# Mutating a minibinder against a bacterial DUF4286 family protein

Target, a bacterial DUF4286 family protein: MTALANCLLIVTAEVDAAVEADWNRWYDEVHVPDVLACPGVRGGRRYISSGKAVEWERGQRREPTAKVYTAVYELDSPAVVETKQFLAMRGWHHFAPHVRSLTRVVMAMAG

Starting binder: MRKILVLIILDDPSAPPPYRAVVRLGEDADEDELLERALEEAERLMEEKGIRDAVVIVGEEIPR

This is the structural model for those sequences.
Amino acid sequence: MTALANCLLIVTAEVDAAVEADWNRWYDEVHVPDVLACPGVRGGRRYISSGKAVEWERGQRREPTAKVYTAVYELDSPAVVETKQFLAMRGWHHFAPHVRSLTRVVMAMAG
Amino acid sequence: MRKILVLIILDDPSAPPPYRAVVRLGEDADEDELLERALEEAERLMEEKGIRDAVVIVGEEIPR
Repeated sequence: MTALANCLLIVTAEVDAAVEADWNRWYDEVHVPDVLACPGVRGGRRYISSGKAVEWERGQRREPTAKVYTAVYELDSPAVVETKQFLAMRGWHHFAPHVRSLTRVVMAMAG
Repeated sequence: MRKILVLIILDDPSAPPPYRAVVRLGEDADEDELLERALEEAERLMEEKGIRDAVVIVGEEIPR
């Protein structure tokens, strides 16, 4: 069994409309660059499901109350999210009361 | 050309890696069409792969 060569860090988030513009600006100008600078992060992109995003879980849809933003980062391994550098930069900081998010770390290959 | 990422994530330690697809639509596609096409692709992939329980994430790429 070959060790996994890749994994994905997937962050889905909803943000209060009152801070949405400021949060997205911070996300793009500060947060994404900080994540990309962490050792073991190969790249990443952000996505938006406009308006009526649908999360399908266990045969049931969950309709979000706001837009859903998704960041997908490629990592060398799950250990990346446990490094001092990653732990120092993670989180929503002063936006935290206005953000509802879920973070997943998943392997890039089966086994 | 507008691109929608579809991720199907199996939450099982023995499951394969997430399935990933990109749905492409014309620049004139509206949001309802984008969502409809993304959900159709997700359902197609789930049926093709025999997936009954997964988290499905869809979204349009935000330019950097």

All structures and binding effects here are predictions, and experiments might show otherwise.

## Trial 1: Glu61Arg

Binder Glu61, on strand 3, lies against target Tyr47 and forms a salt bridge with Arg45. The prediction classes Glu61Arg as strongly affinity-reducing, so the starting design remains the reference. No reliable pose emerges, plausibly because the new arginine repels target Arg45.

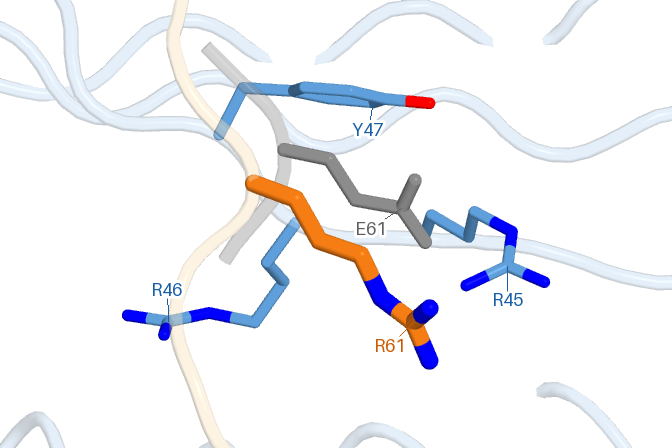
Glu61Arg (old side chain gray, new orange) beside target Arg45, Arg46 and Tyr47 (blue). Each close-up shows one of several predicted models, with close polar atoms joined by dashes; only those that persist from model to model count as bonds in the text.

## Trial 2: Glu43Ile + Ile62Val

In the binder's helix, Glu43 touches target Trp56 and pairs with Arg61, while binder loop residue Ile62 contacts target Arg46, Tyr47, Ile48 and Tyr69. Predicted affinity following these mutations turns out much lower. The complex is uncertain; losing either the salt bridge or some hydrophobic packing could be responsible.

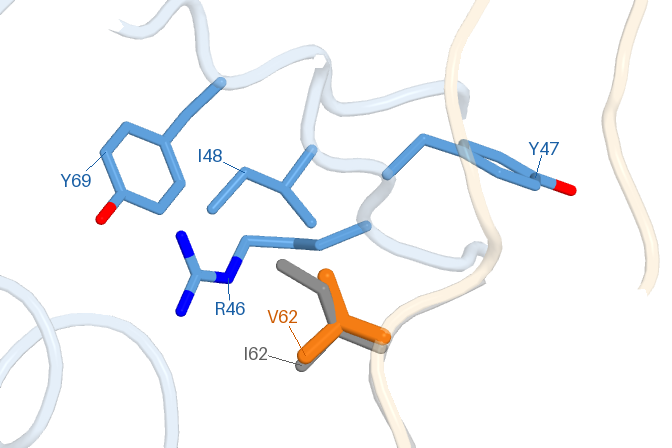
Ile62Val with target Arg46, Tyr47, Ile48 and Tyr69.

## Trial 3: Ile9Leu + Glu61Asp

Binder Ile9, on strand 1, rests on target Ile10, and Glu61 pairs with target Arg45. These substitutions produce far weaker predicted binding. Without a dependable pose, the effects of altered branching and a shorter acid cannot be told apart.

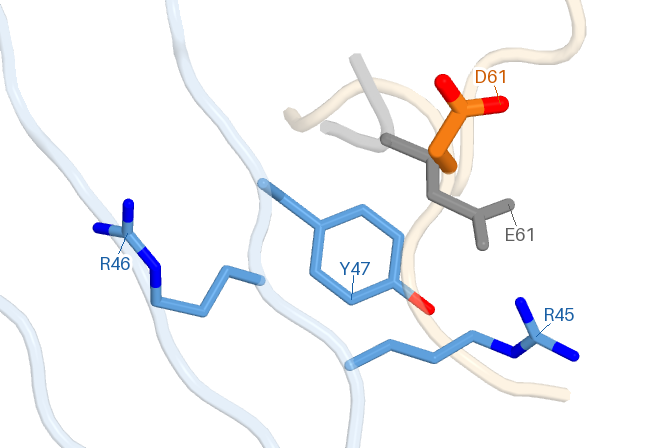
Glu61Asp, laid onto the reference pose, with target Arg45, Arg46 and Tyr47.

## Trial 4: Arg64Tyr

The binder's terminal Arg64 sits near the like-charged target Arg45. Relative to the reference, Arg64Tyr reduces modelled binding. Removing a repulsion might have helped, and the uncertain pose offers no explanation.

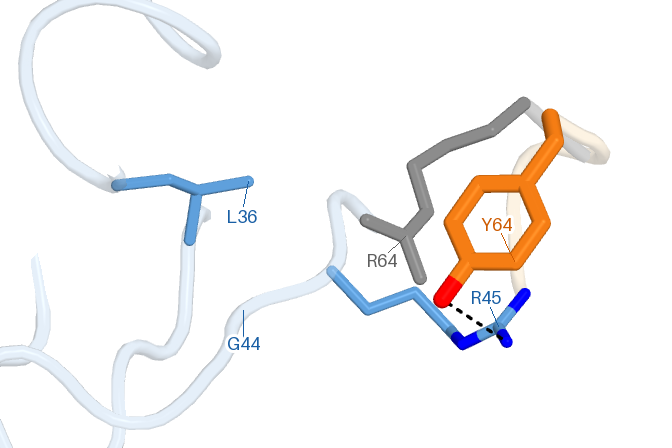
Arg64Tyr with target Leu36, Gly44 and Arg45.

## Trial 5: Leu5Arg + Leu39Tyr

Binder Leu5, on strand 1, meets target Tyr47, and helical Leu39 meets target Val54. Given both mutations, predicted binding drops sharply. The binder cannot be placed reliably; a charge or a bulky ring may suit these nonpolar contacts poorly.

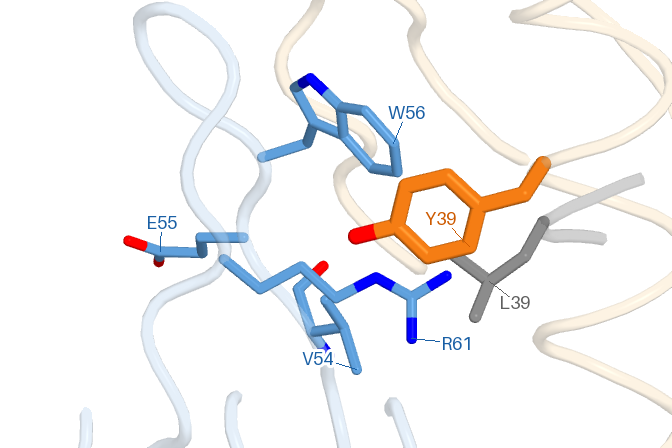
Leu39Tyr, laid onto the reference pose, with target Val54, Glu55, Trp56 and Arg61.

## Trial 6: Leu25Pro + Val55Thr

Binder Leu25, on strand 2, has no persistent target contact, while Val55, on strand 3, touches target Arg104. The pair is predicted to be strongly affinity-enhancing and becomes the reference.

Thr55 hydrogen-bonds to target Arg104 and contacts target Glu55. The pose shifts, bringing binder Leu7 onto target Ile10, and binder Ile9 and Tyr19 onto Arg104, while binder Pro17 leaves target Ala108 and Met109. Threonine keeps valine's strand-favoring branching and adds a hydroxyl that probably suits these charged neighbors, although the proline may contribute too.

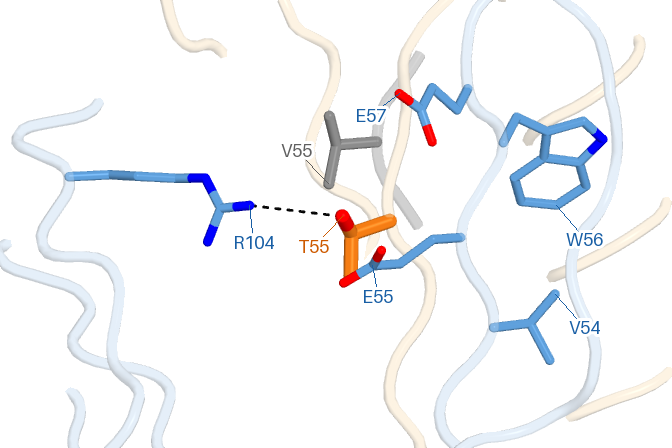
Val55Thr with target Val54 through Glu57 and Arg104.

## Trial 7: Ala54Phe + Gly59Met

On binder strand 3, Ala54 shares a backbone hydrogen bond with target Trp56, and Gly59 grazes target Tyr47, Ile48 and Ser49. Computed affinity turns out much lower. Phe54 contacts Trp56 and Met59 reaches target Tyr47, Ser49 and Thr70, but binder Leu39, Ala42 and Glu43 lose Trp56. The added bulk may push the helix away.

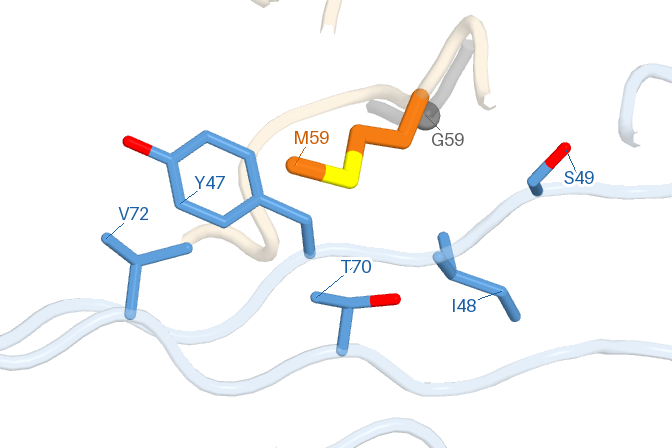
Gly59Met with target Tyr47, Ile48, Ser49, Thr70 and Val72.

## Trial 8: Glu31His + Leu39Phe

Along the binder helix, Glu31 touches target Lys52, and Leu39 covers target Val54 and Trp56. The pair produces much weaker modelled binding. His31 disengages, while Phe39 additionally reaches target Lys52 and Arg61. Elsewhere, binder Tyr19 loses its backbone bond to target Met107, suggesting that local gains come with poorer seating overall.

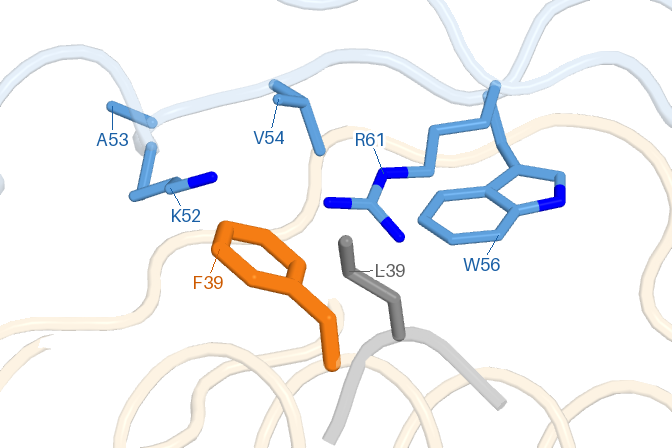
Leu39Phe, with the old binder laid onto the new pose, near target Lys52, Val54, Trp56 and Arg61.

## Trial 9: Glu41Leu + Gly59Pro

Binder Glu41, in the helix, only brushes target Gly111, as Gly59 does target Tyr47 through Ser49. This variant does essentially nothing to predicted binding and is not kept. Leu41 settles against Gly111 and Pro59 against Tyr47, gains perhaps offset by binder Val58 losing target Ser49 and Lys52.

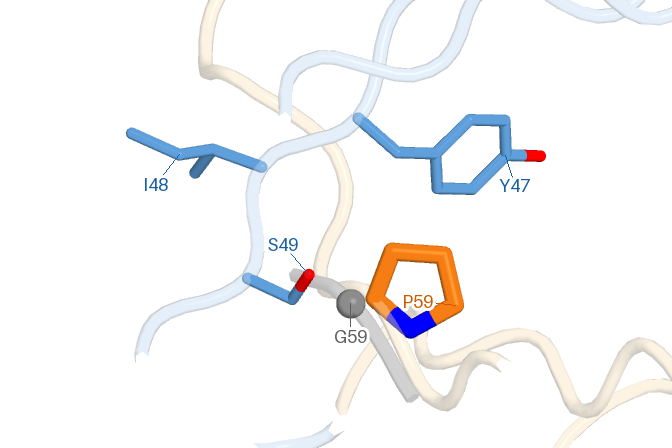
Gly59Pro with target Tyr47, Ile48 and Ser49.

## Trial 10: Arg52Glu + Glu61Leu

Binder loop residue Arg52 makes backbone bonds with target Arg58 and Gly59, and Glu61 pairs with target Arg45. With both mutations, predicted binding stays about level, and the reference stands. Glu52 keeps the backbone pairing, and Leu61 still lies against target Arg45 and Tyr47. The salt bridge thus looks dispensable here, unless the mutations compensate for each other.

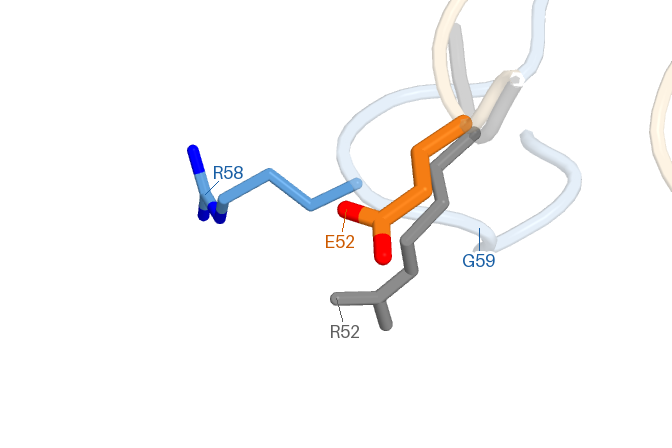
Arg52Glu with target Arg58 and Gly59.

## Trial 11: Arg20Met + Glu60Leu

Binder Arg20, on strand 2, leans on target Met109, and Glu60, on strand 3, pairs its backbone with target Ile48. This mutant is computed to be strongly affinity-reducing. Leu60 retains its bond, but the pose shifts, Met20 leaves Met109, and binder Tyr19 loses its bond to target Met107. The damage appears to center on strand 2, though either mutation could cause it.

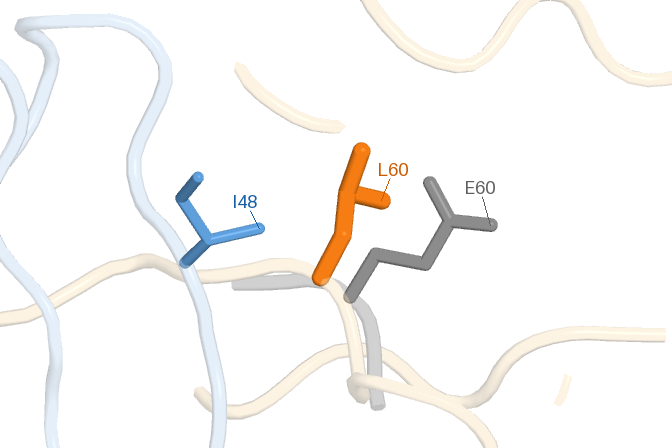
Glu60Leu with target Ile48.

## Trial 12: Leu5Ile + Arg52Glu

Binder Leu5 contacts target Tyr47, and Arg52 holds the target loop at Arg58 and Gly59. Predicted affinity comes out far lower, with no trustworthy pose. Since Arg52Glu is tolerated alongside Glu61Leu, suspicion falls on isoleucine's different branching, although it is not tested alone.

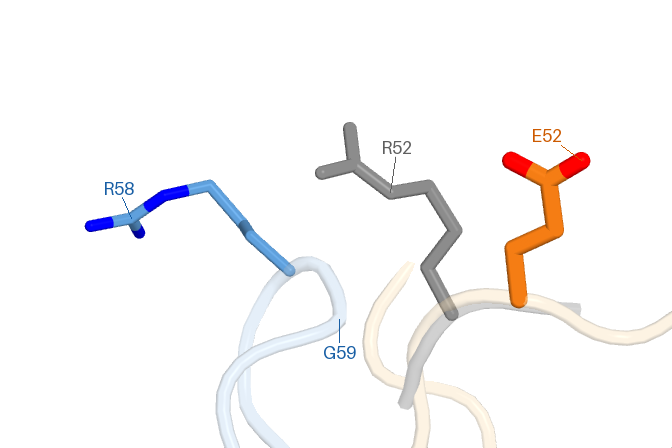
Arg52Glu, laid onto the reference pose, with target Arg58 and Gly59.

## Trial 13: Lys3Arg

Binder Lys3, on strand 1, makes no lasting target contact. Lys3Arg produces tighter predicted binding and joins Leu25Pro + Val55Thr in the reference.

Arg3 merely grazes target Tyr47. Farther away, binder Ile9 gains target Val106 and binder Pro16 gains target Val106 and Met107, which binder Ala21 releases. The benefit seems indirect, since the arginine's own contact hardly explains it.

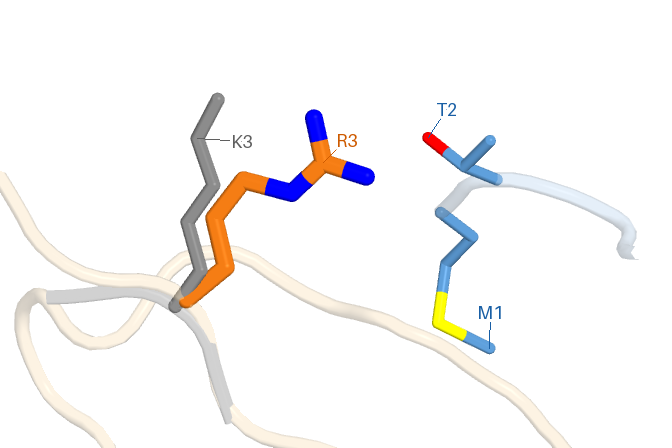
Lys3Arg with target Met1 and Thr2.

## Trial 14: Ile9Val

Binder Ile9 now spans target Ile10, Arg104 and Val106. Ile9Val greatly reduces modelled binding relative to the reference. Valine keeps only Arg104, and binder Pro16 and Pro17 lose packing and a backbone bond, respectively, at target Met107. Isoleucine's extra carbon probably completes a hydrophobic cluster that seats this loop.

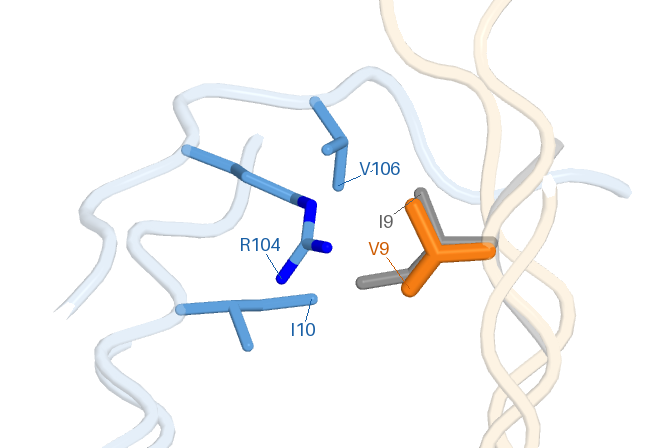
Ile9Val with target Ile10, Arg104 and Val106.

## Trial 15: Pro17Ile + Lys49Met

Binder Pro17 rests on target Val106 and bonds to the Met107 backbone, while helical Lys49 touches target Met109. Given these mutations, computed binding falls steeply. Ile17 contacts target Pro78 and Met107 without that bond, Met49 disengages, and binder Pro16 loses its packing. A rearranged loop is plausible, but either mutation may contribute.

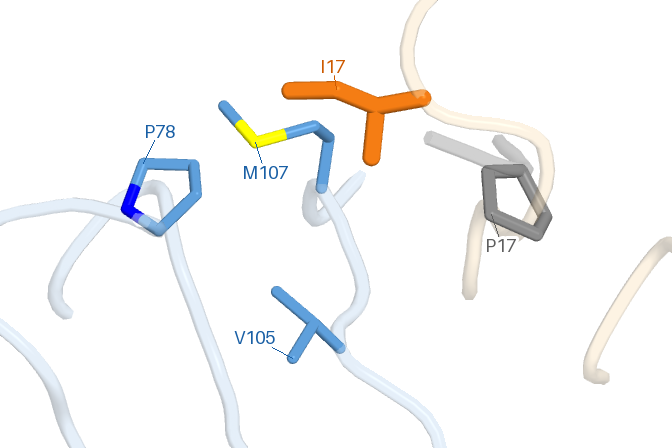
Pro17Ile, with the old binder laid onto the new pose, near target Pro78, Val105 and Met107.

## Trial 16: Pro17Glu

Here binder Pro17, the loop partner of target Val106 and Met107, changes alone. The prediction classes Pro17Glu as strongly affinity-reducing. Glu17 finds no stable contact, and binder Ile9 and Pro16 both lose Val106. A flexible, charged residue likely substitutes poorly for a rigid ring on this hydrophobic surface.

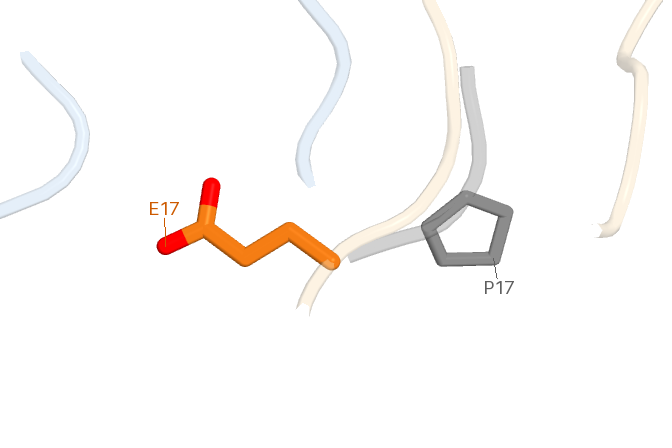
Pro17Glu, with the old binder laid onto the new pose and no target residue near enough to draw.

## Trial 17: Pro16Glu + Val23Asn

Binder Pro16 covers target Val106 and Met107; Val23, on strand 2, touches target Leu4 and bonds to the target's Thr2 backbone. Predicted affinity turns out much lower. Glu16 only skims Met107, Asn23 only skims target Leu8, and binder Asp11 loses its salt bridge to target Arg104. Polarity may be unwelcome at either site.

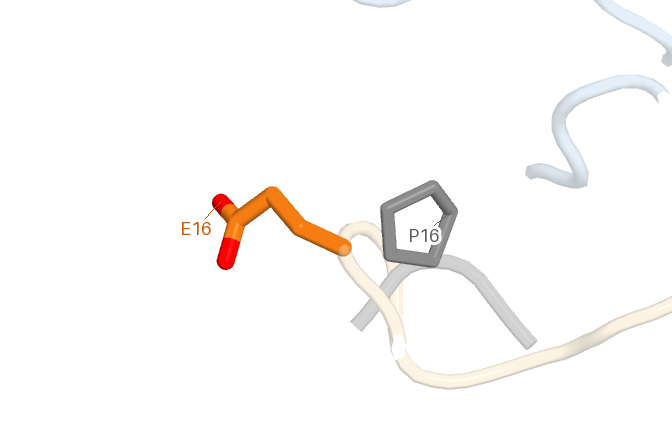
Pro16Glu, with the old binder laid onto the new pose and no target residue within drawing range.

## Trial 18: Pro16Gly + Pro17Asn

Both binder prolines sit against target Val106 and Met107. Replacing them produces far weaker predicted binding. Gly16 loses steady contact, Asn17 just brushes target Val105 and Met107, and binder Pro18 leaves target Met109. The loop presumably gives up both rigidity and nonpolar surface.

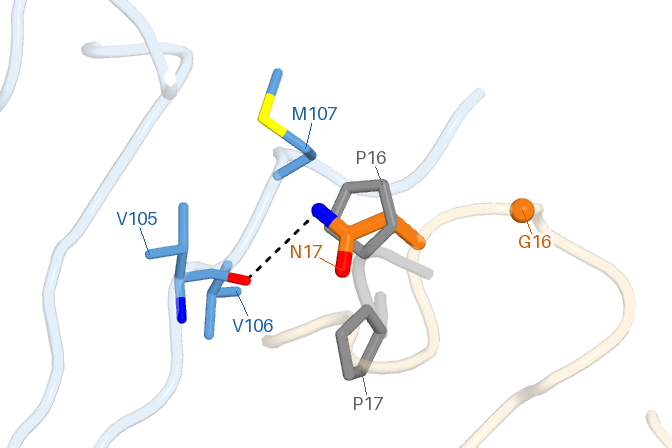
Pro16Gly + Pro17Asn, with the old binder laid onto the new pose, near target Val105, Val106 and Met107.

## The final design and what the target wants

The best design carries Lys3Arg + Leu25Pro + Val55Thr and is predicted to bind far better than the start, with a confidently modelled interface.

Final binder: MRRILVLIILDDPSAPPPYRAVVRPGEDADEDELLERALEEAERLMEEKGIRDATVIVGEEIPR

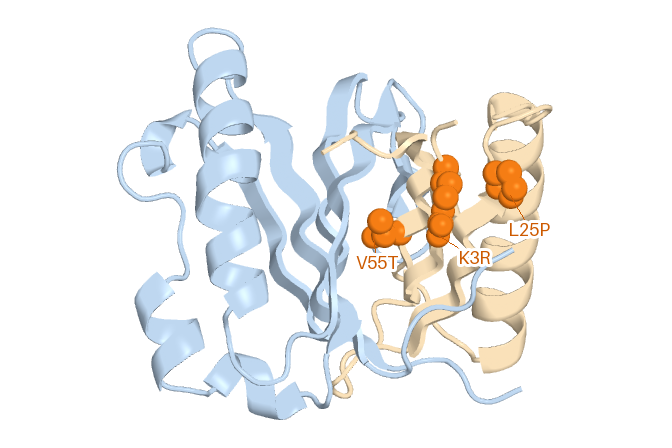
The final complex, with the target pale blue, the binder pale orange and the mutated side chains as orange spheres.

The predictions favor a binder that pairs its backbone with the target's, using positions 52 to 62 along target Arg46 to Gly59, and Pro17 and Tyr19 at target Met107. They also favor closely fitted nonpolar side chains: Ile9, Pro16 and Pro17 around target Val106, Leu5 and Ile62 on target Tyr47, and Leu39 on target Val54 and Trp56. Of these, only Ile9 and Pro17 are supported by single mutations.

Among polar residues, the predictions prefer arginine at binder positions 3 and 64, and Thr55, introduced together with Pro25, facing target Arg104. Binder position 61 appears to accept glutamate or leucine. The changes to avoid are a positive charge there, a shorter side chain at 9, a polar or flexible replacement in the proline loop, and probably extra bulk around target Trp56, where new local contacts coincide with losses elsewhere.